Designing a minibinder against a cyanobacterial DOMON-like protein

A tryptophan on a helix stood out in this site, which otherwise consisted of loops and strands. The target was a DOMON-like domain-containing protein from Cyanophyceae, and the binder was a 74-residue miniprotein. All structures and effects on binding were computed, and none was measured.

Target sequence: MKASFSLIPFTIDTAPAIKITGEIERQQNQLTIEYKLQGQTKIIIPQINTPTRKFGLWEHTCCEFFLSLQDSTQYWEFNLCFAGDWNVYHFLNYRQNLVEATAFNSLPFQVLHNNDSLQLKLEVNLNQIIAPEQKLEVGVAAVVEDRAKQLSYWALAHSAPEADFHLRDNYLLKL

Starting binder: MIEAEIDAVIERVLELAREAGSRPLPHLGWQPTPENGRRYFILAVRHELPLTEEQAEAAGERFARELAAELARR

Predicted starting complex, target first:
Amino acid sequence: MKASFSLIPFTIDTAPAIKITGEIERQQNQLTIEYKLQGQTKIIIPQINTPTRKFGLWEHTCCEFFLSLQDSTQYWEFNLCFAGDWNVYHFLNYRQNLVEATAFNSLPFQVLHNNDSLQLKLEVNLNQIIAPEQKLEVGVAAVVEDRAKQLSYWALAHSAPEADFHLRDNYLLKL
Amino acid sequence: MIEAEIDAVIERVLELAREAGSRPLPHLGWQPTPENGRRYFILAVRHELPLTEEQAEAAGERFARELAAELARR
Repeated sequence: MKASFSLIPFTIDTAPAIKITGEIERQQNQLTIEYKLQGQTKIIIPQINTPTRKFGLWEHTCCEFFLSLQDSTQYWEFNLCFAGDWNVYHFLNYRQNLVEATAFNSLPFQVLHNNDSLQLKLEVNLNQIIAPEQKLEVGVAAVVEDRAKQLSYWALAHSAPEADFHLRDNYLLKL
Repeated sequence: MIEAEIDAVIERVLELAREAGSRPLPHLGWQPTPENGRRYFILAVRHELPLTEEQAEAAGERFARELAAELARR
């Protein structure tokens, strides 16, 4: 199963004039996701660092995606920073029972810089957290810090009075 | 001092919980209940401070009690 995506900001009037698109694919329980950000000069991108698991990556520019089980309230949140830092969280219900997913000790992904664009590509095997036969409803999001240090919240869709990446109604991709 | 640093983290996270009230905030990955707050706090403090697991668990329990007191005042 493969899908393309394009993210929209929650607040169009105040969001930086950038484009965030990508593709996601699940094949034999290996997940590939790629983000492409155009207009990187308008935002703050963290410097490349020694990749490590970090808490609180959403406080700066951060790519996110959410894997929810179609027949359960469970879901996982993946946070990927352009500096190489990452985390994976597991929730049993909407914003409840937060834990770090200990199945992952590393999460290597590629970051490529081009003139005015930035790409991030992750390949990850899901077998340790999700069975191959379990159908997924997938959310894609990003937090973007502009040069005035204001955060904007980008997702496939927004359906609440506040930006909320954890609303499963907006997990529009099926894998 | 490590205790003063723990106190500072508690105050910061309690302020986030006060701001959230009963609604989620975009930058908050948890719903503010004592159990969810405990889990969030343990993760936050372990990433910020060089605590043993036992120290982090104790700090989490203290935070959960303080959050419960905050919620009861509503």

In the starting model, a binder loop running from Arg23 to Gln31 met the target's Trp58, Arg95, Tyr153, Glu162 and Ala163. The binder's second helix lay against target residues Arg53 to Phe55, Gln96 to Leu98, and Glu100. Each trial made replacements in the running best, initially this design, and was compared with it.

Trial 1. Leu25Tyr + His47Met ranked worse. Leu25, in the binder's loop, had only grazed the target's Arg95. His47, on the second helix, had packed against Arg53, Lys54 and Phe55 and hydrogen-bonded to Glu100 and the Phe55 backbone. Methionine cannot replace those side-chain bonds, but the variant had no reliable pose, and neither replacement could be blamed individually.

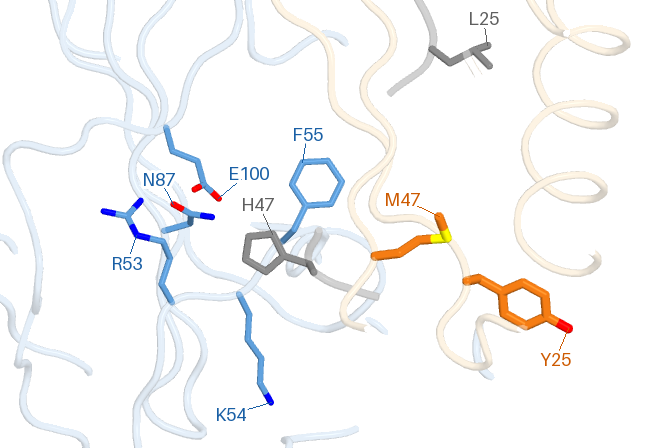
Leu25Tyr + His47Met laid onto the earlier pose near Arg53, Phe55 and Glu100, with old side chains gray, new ones orange and target residues blue. Only one of the repeated predictions is pictured each time, with dashes for its possible hydrogen bonds; some don't hold up in repeat predictions, and the text doesn't count them.

Trial 2. His47Phe also weakened predicted binding, and the model could not place the variant with confidence. Phenylalanine kept a flat ring but lacked histidine's nitrogens, which suggested that the spot between the target's Phe55 and Glu100 needed hydrogen bonding as well as packing.

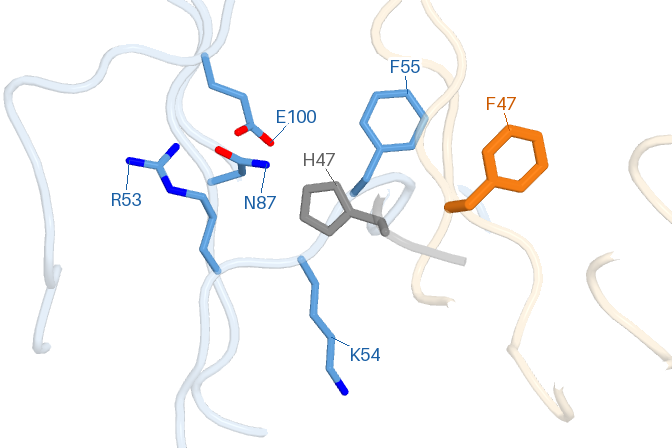
His47Phe overlaid on the earlier pose, beside the target's Lys54, Phe55 and Glu100.

Trial 3. Leu43Tyr ranked below the running best. Leu43, one helical turn before His47, had rested on the target's Phe55, Leu98 and Glu100. A large, rigid ring may have fitted that space poorly, though no dependable pose emerged to confirm this.

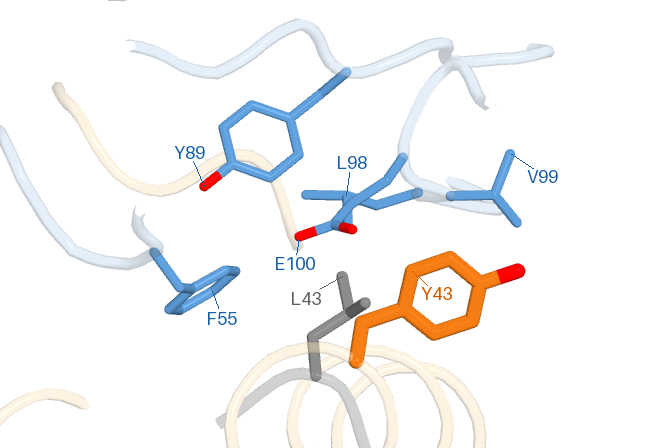
Leu43Tyr with the target's Phe55, Tyr89, Leu98 and Glu100.

Trial 4. With Leu25Pro + Asn36Lys, predicted binding was weaker and the pose uncertain. Asn36, on the second helix, had packed against the target's Gln96 and hydrogen-bonded to the Asn97 backbone. Lysine might have disrupted that bond, or proline might have constrained the binder's loop.

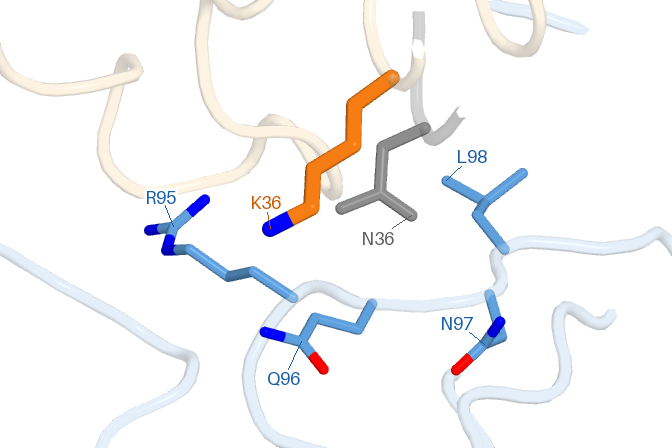
Asn36Lys, from the double replacement, near the target's Arg95 to Leu98.

Trial 5. Leu43Ile ranked worse, again without a trustworthy pose. Isoleucine matches leucine in size and greasiness, but branches closer to the backbone and favors helices less. Together with the tyrosine result, this implied that shape mattered against the target's Phe55 and Leu98.

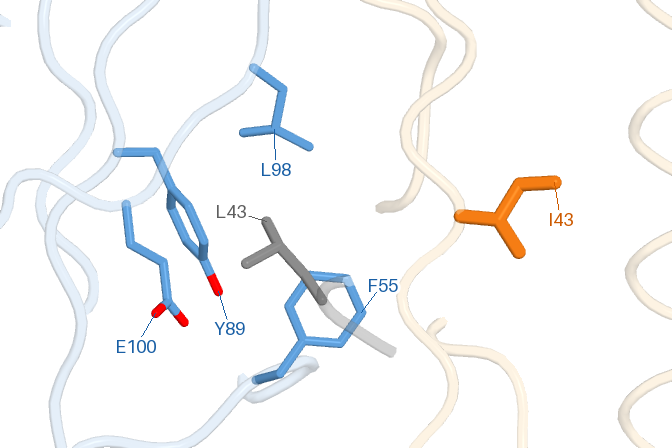
Leu43Ile superimposed on the earlier pose, among the target's Phe55, Leu98 and Glu100.

Trial 6. Asn36Lys alone gave weaker predicted binding, so the lysine was harmful even without Pro25. No convincing pose was found. A long, positive side chain was probably a poor substitute for a short one that bonded to the target's Asn97 backbone, especially with Arg95 nearby.

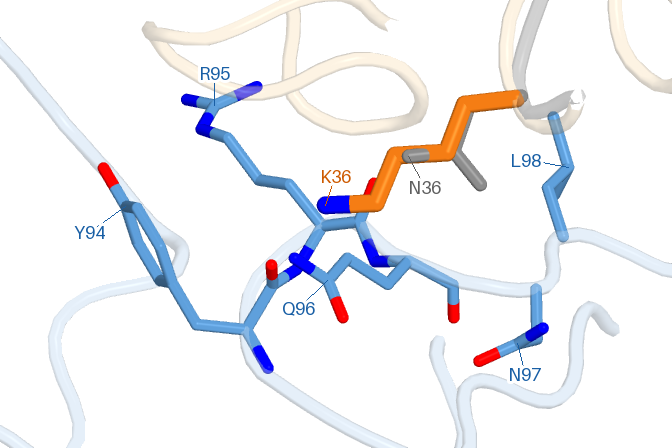
Asn36Lys laid onto the earlier pose, alongside the target's Tyr94 to Leu98.

Trial 7. Leu25Phe ranked better and became the running best. Like leucine, the new ring only brushed the target's Arg95, while the binder's Leu43 gained packing on Tyr89. The contacts at position 25 did not explain the gain, which may have come indirectly through the loop's conformation.

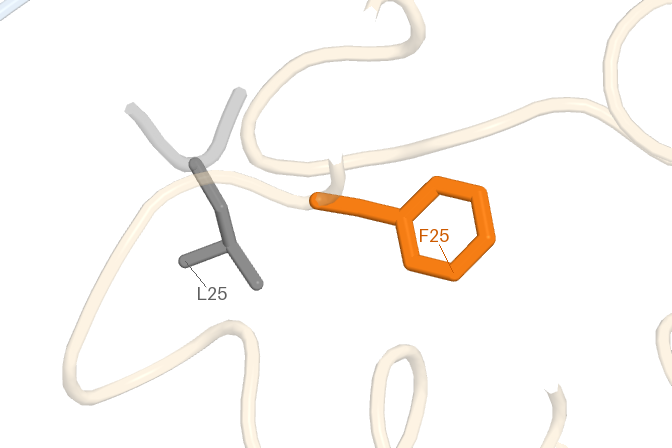
Leu25Phe, with no target residue close enough to be drawn.

Trial 8. Arg39Ser weakened predicted binding. From the second helix, arginine had lain against the target's Asn97 and Leu98, whereas serine reached only Leu98. The binder's His47 also lost its packing on Arg53. Arginine's length seemed useful for covering this target loop.

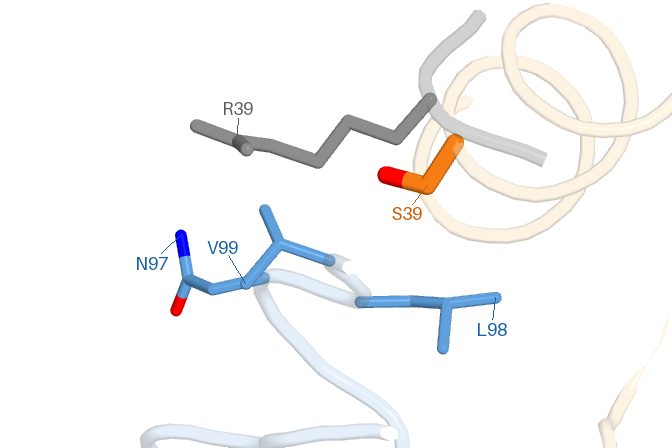
Arg39Ser next to the target's Asn97, Leu98 and Val99.

Trial 9. His27Leu ranked far worse and left the pose unresolved. In the running best, this loop histidine had nestled among the target's Trp58, Glu77, Tyr89, Phe91 and Leu98, hydrogen-bonding to Glu77 and, through its backbone, to Arg95. Leucine offered neither a ring for the aromatic neighbors nor a donor for the buried acid, a likely reason for the large drop.

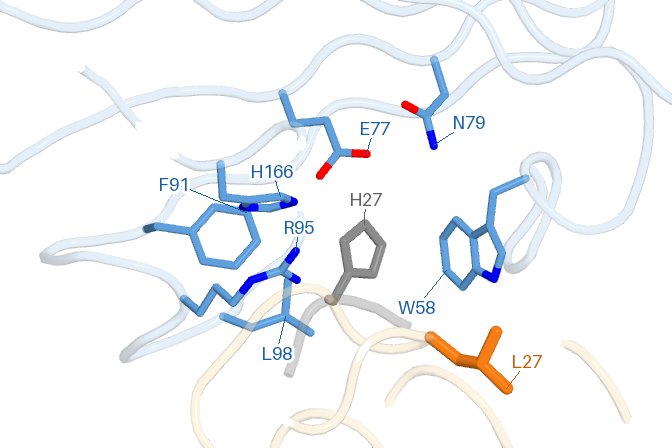
His27Leu overlaid on the earlier pose, near the target's Trp58, Glu77 and Phe91.

Trial 10. For Gly29Asn, predicted binding was weaker. The loop glycine had hardly reached the target's Arg95, while asparagine packed on Trp58, Phe91 and Leu98 and hydrogen-bonded to Glu77. Binder Pro24 gained packing on Asp164, and His27 and Gln31 gained backbone bonds to Trp58 and Arg95 respectively. However, Leu43 left Tyr89, and His47 lost its bond to the Phe55 backbone. The loop's gains may have come at the helix's expense.

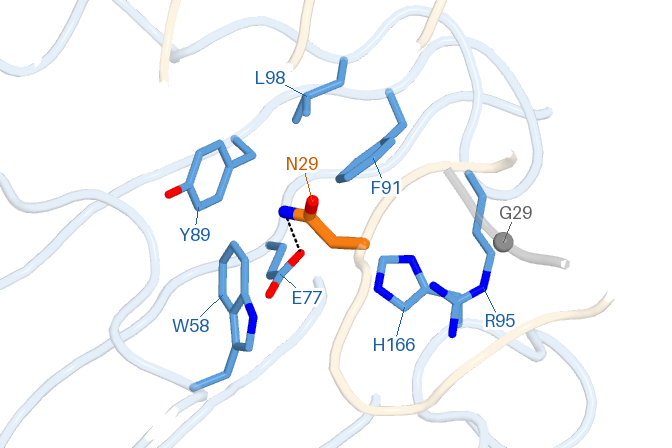
Gly29Asn near the target's Trp58, Glu77, Phe91 and Leu98, with the old binder laid onto the new pose.

Trial 11. Gly29Asn + Asn36Asp ranked better, and both were carried forward. Asn29 again packed on the target's Trp58, Phe91 and Leu98, this time without the Glu77 bond. Asn36 had bonded to the Arg95 backbone in the running best, whereas Asp36 packed on Gln96 and bonded to the Asn97 backbone. Binder Gln31 gained a backbone bond to Arg95, and Leu43 lost Tyr89. Since Asn29 alone had ranked worse, aspartate made the difference in this pairing, perhaps as a stronger acceptor for a backbone NH.

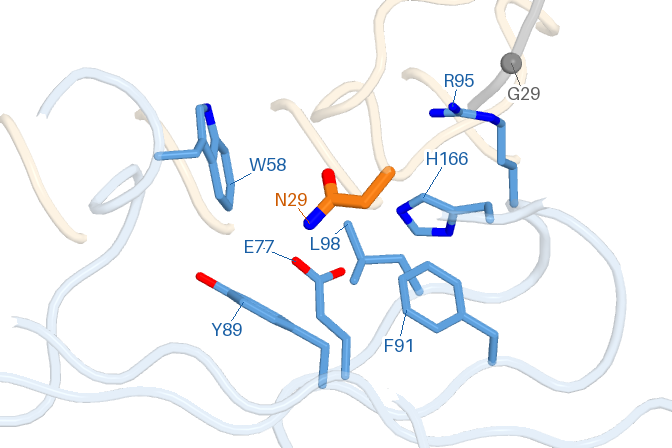
Gly29Asn, from the double replacement, near the target's Trp58, Phe91 and Leu98, with the old binder laid onto the new pose.

Trial 12. Leu28Phe + Leu43Asp made predicted binding far weaker, with no credible pose. Leu28, in the loop, had bonded through its backbone to the target's Arg95. Aspartate at position 43 would have put a negative charge against hydrophobic Phe55 and Leu98 and beside Glu100. That was a plausible cause, but the bulkier Phe28 could also have contributed.

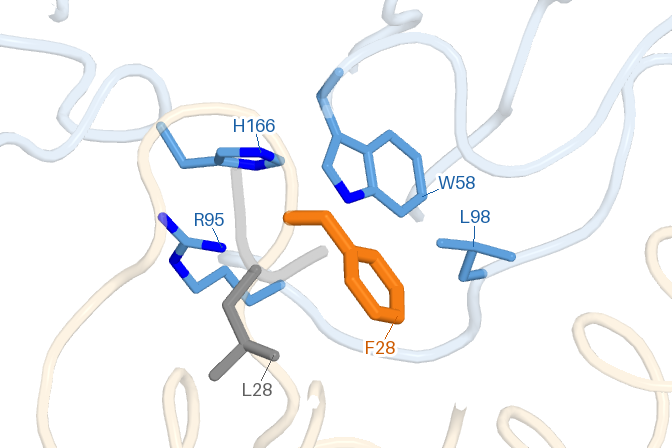
Leu28Phe, from the double replacement, near the target's Trp58, Arg95 and His166.

Trial 13. Phe25Leu ranked better, so the original leucine returned to the running best. Both residues made the same backbone hydrogen bond to the target's Arg95, leaving the gain unexplained by contacts. The preference here had apparently reversed once Asn29 and Asp36 were present.

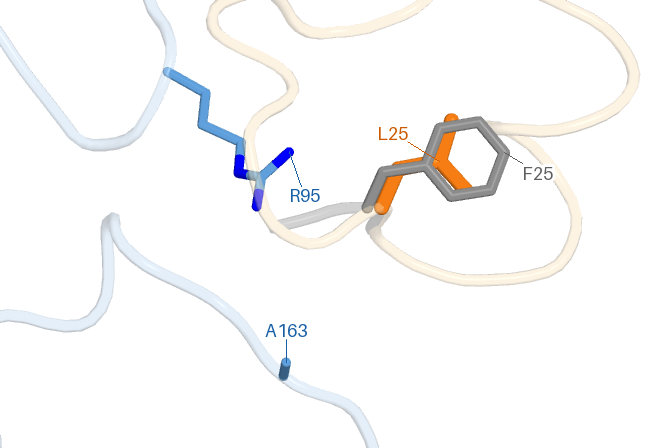
Phe25Leu beside the target's Arg95 and Ala163.

Trial 14. Pro26Met + Trp30Tyr ranked far worse, and the variant could not be placed reliably. Pro26 had packed on the target's Tyr153 and Ala163 and formed a backbone bond with Phe165, while Trp30, in the same loop, had only skimmed Arg95. Losing proline's rigidity and fit seemed the likelier cause, although the replacements were not tested separately.

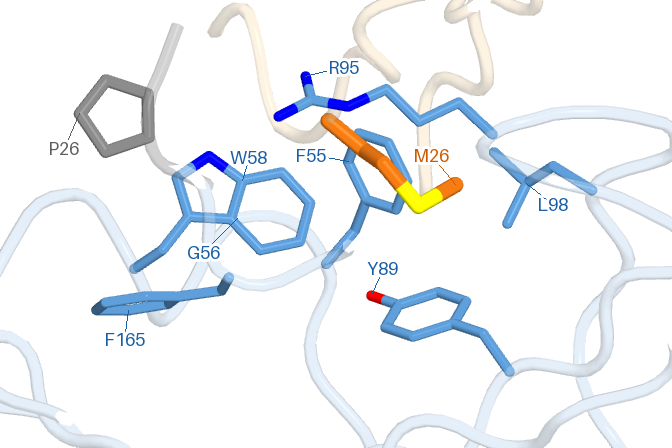
Pro26Met, from the double replacement, laid onto the earlier pose with the target's Trp58, Arg95 and Phe165.

Trial 15. Predicted binding was far weaker with Gln31Asp. Both versions of this loop residue packed on the target's Arg95 and bonded to it backbone to backbone, so the contacts did not account for the loss. An acid near an arginine looked attractive, but the shorter, charged side chain may have suited the neighboring backbone poorly.

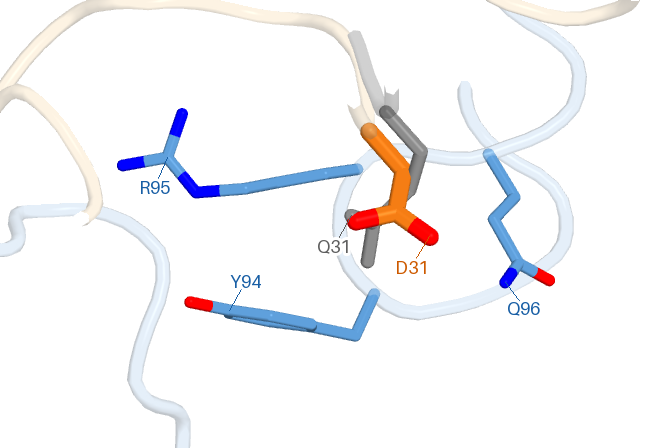
Gln31Asp against the target's Tyr94, Arg95 and Gln96.

Trial 16. Trp30Phe strengthened predicted binding and was kept. Neither ring made more than glancing contact with the target's Arg95. Elsewhere, binder Leu28 gained a backbone bond to His166, Gln31 packed on Gln96, and Arg39 bonded to the Leu98 backbone. The smaller ring may have let its neighbors settle closer to the target.

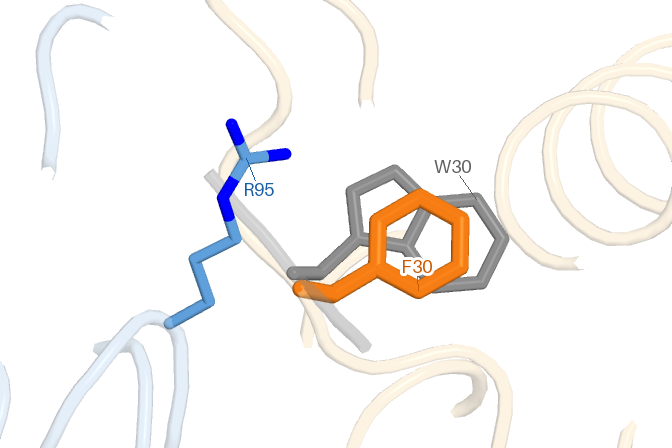
Trp30Phe near the target's Arg95.

Trial 17. Asp36Ala ranked far worse. Alanine gave up the packing on the target's Gln96 and the bond to the Asn97 backbone, and scarcely touched Arg95. Binder Pro26 lost its Phe165 bond, while His27 lost Tyr153 and traded its side-chain bond to Trp58 for a backbone one. New packing of Pro24 on Arg95 and Leu43 on Val99 did not compensate, suggesting that Asp36 helped position the whole interface.

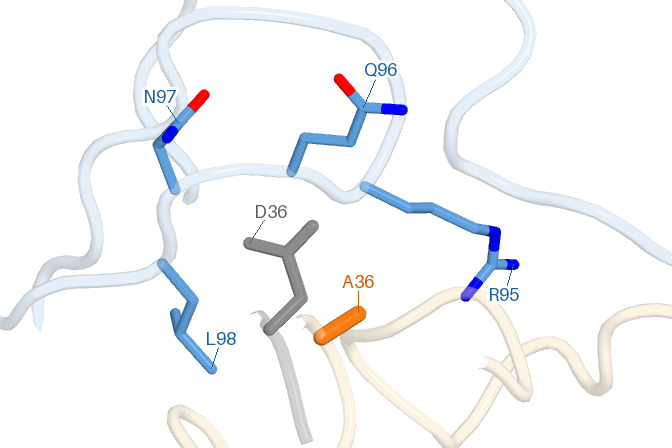
Asp36Ala alongside the target's Arg95 to Leu98.

The best design overall came from trial 16 and differed from the start by Gly29Asn + Trp30Phe + Asn36Asp. It ranked far better than the starting binder and had a confidently predicted interface.

Final binder: MIEAEIDAVIERVLELAREAGSRPLPHLNFQPTPEDGRRYFILAVRHELPLTEEQAEAAGERFARELAAELARR

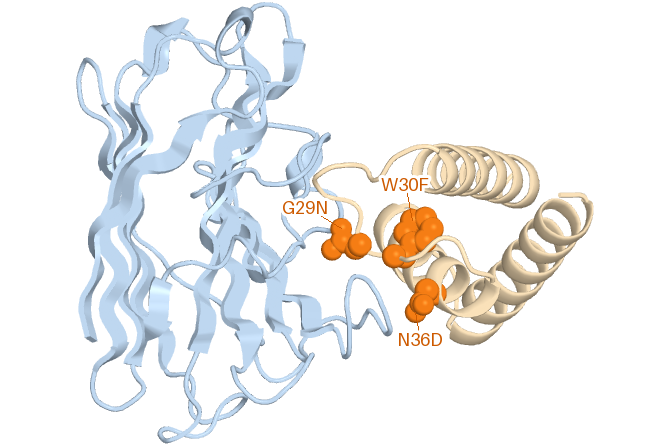
The final complex, with the target pale blue, the binder pale orange and side chains that differ from the start as orange spheres.

In the binder's loop, the predictions favored a polar ring, His27, against the target's Trp58 and Tyr153, and glutamine at position 31 along Tyr94 to Gln96. Asn29 filled the space by Trp58, Phe91 and Leu98 and bonded to Glu77, but helped only alongside Asp36. Phenylalanine was preferred to tryptophan at position 30, and the choice at 25 depended on context. The final model also used Pro26 against Tyr153 and Ala163, backbone bonds to Arg95, and an Arg23 salt bridge to Glu162.

On the binder's helix, the predictions favored a short hydrogen-bond acceptor at 36 for the target's Asn97 backbone, a long arginine at 39, leucine at 43 and a hydrogen-bonding histidine at 47. Tyr40 and Ala44, never varied, completed the packing on Phe55. The choices to avoid were Leu27, Asp31, lysine or alanine at 36, Ser39, tyrosine or isoleucine at 43, and Phe47.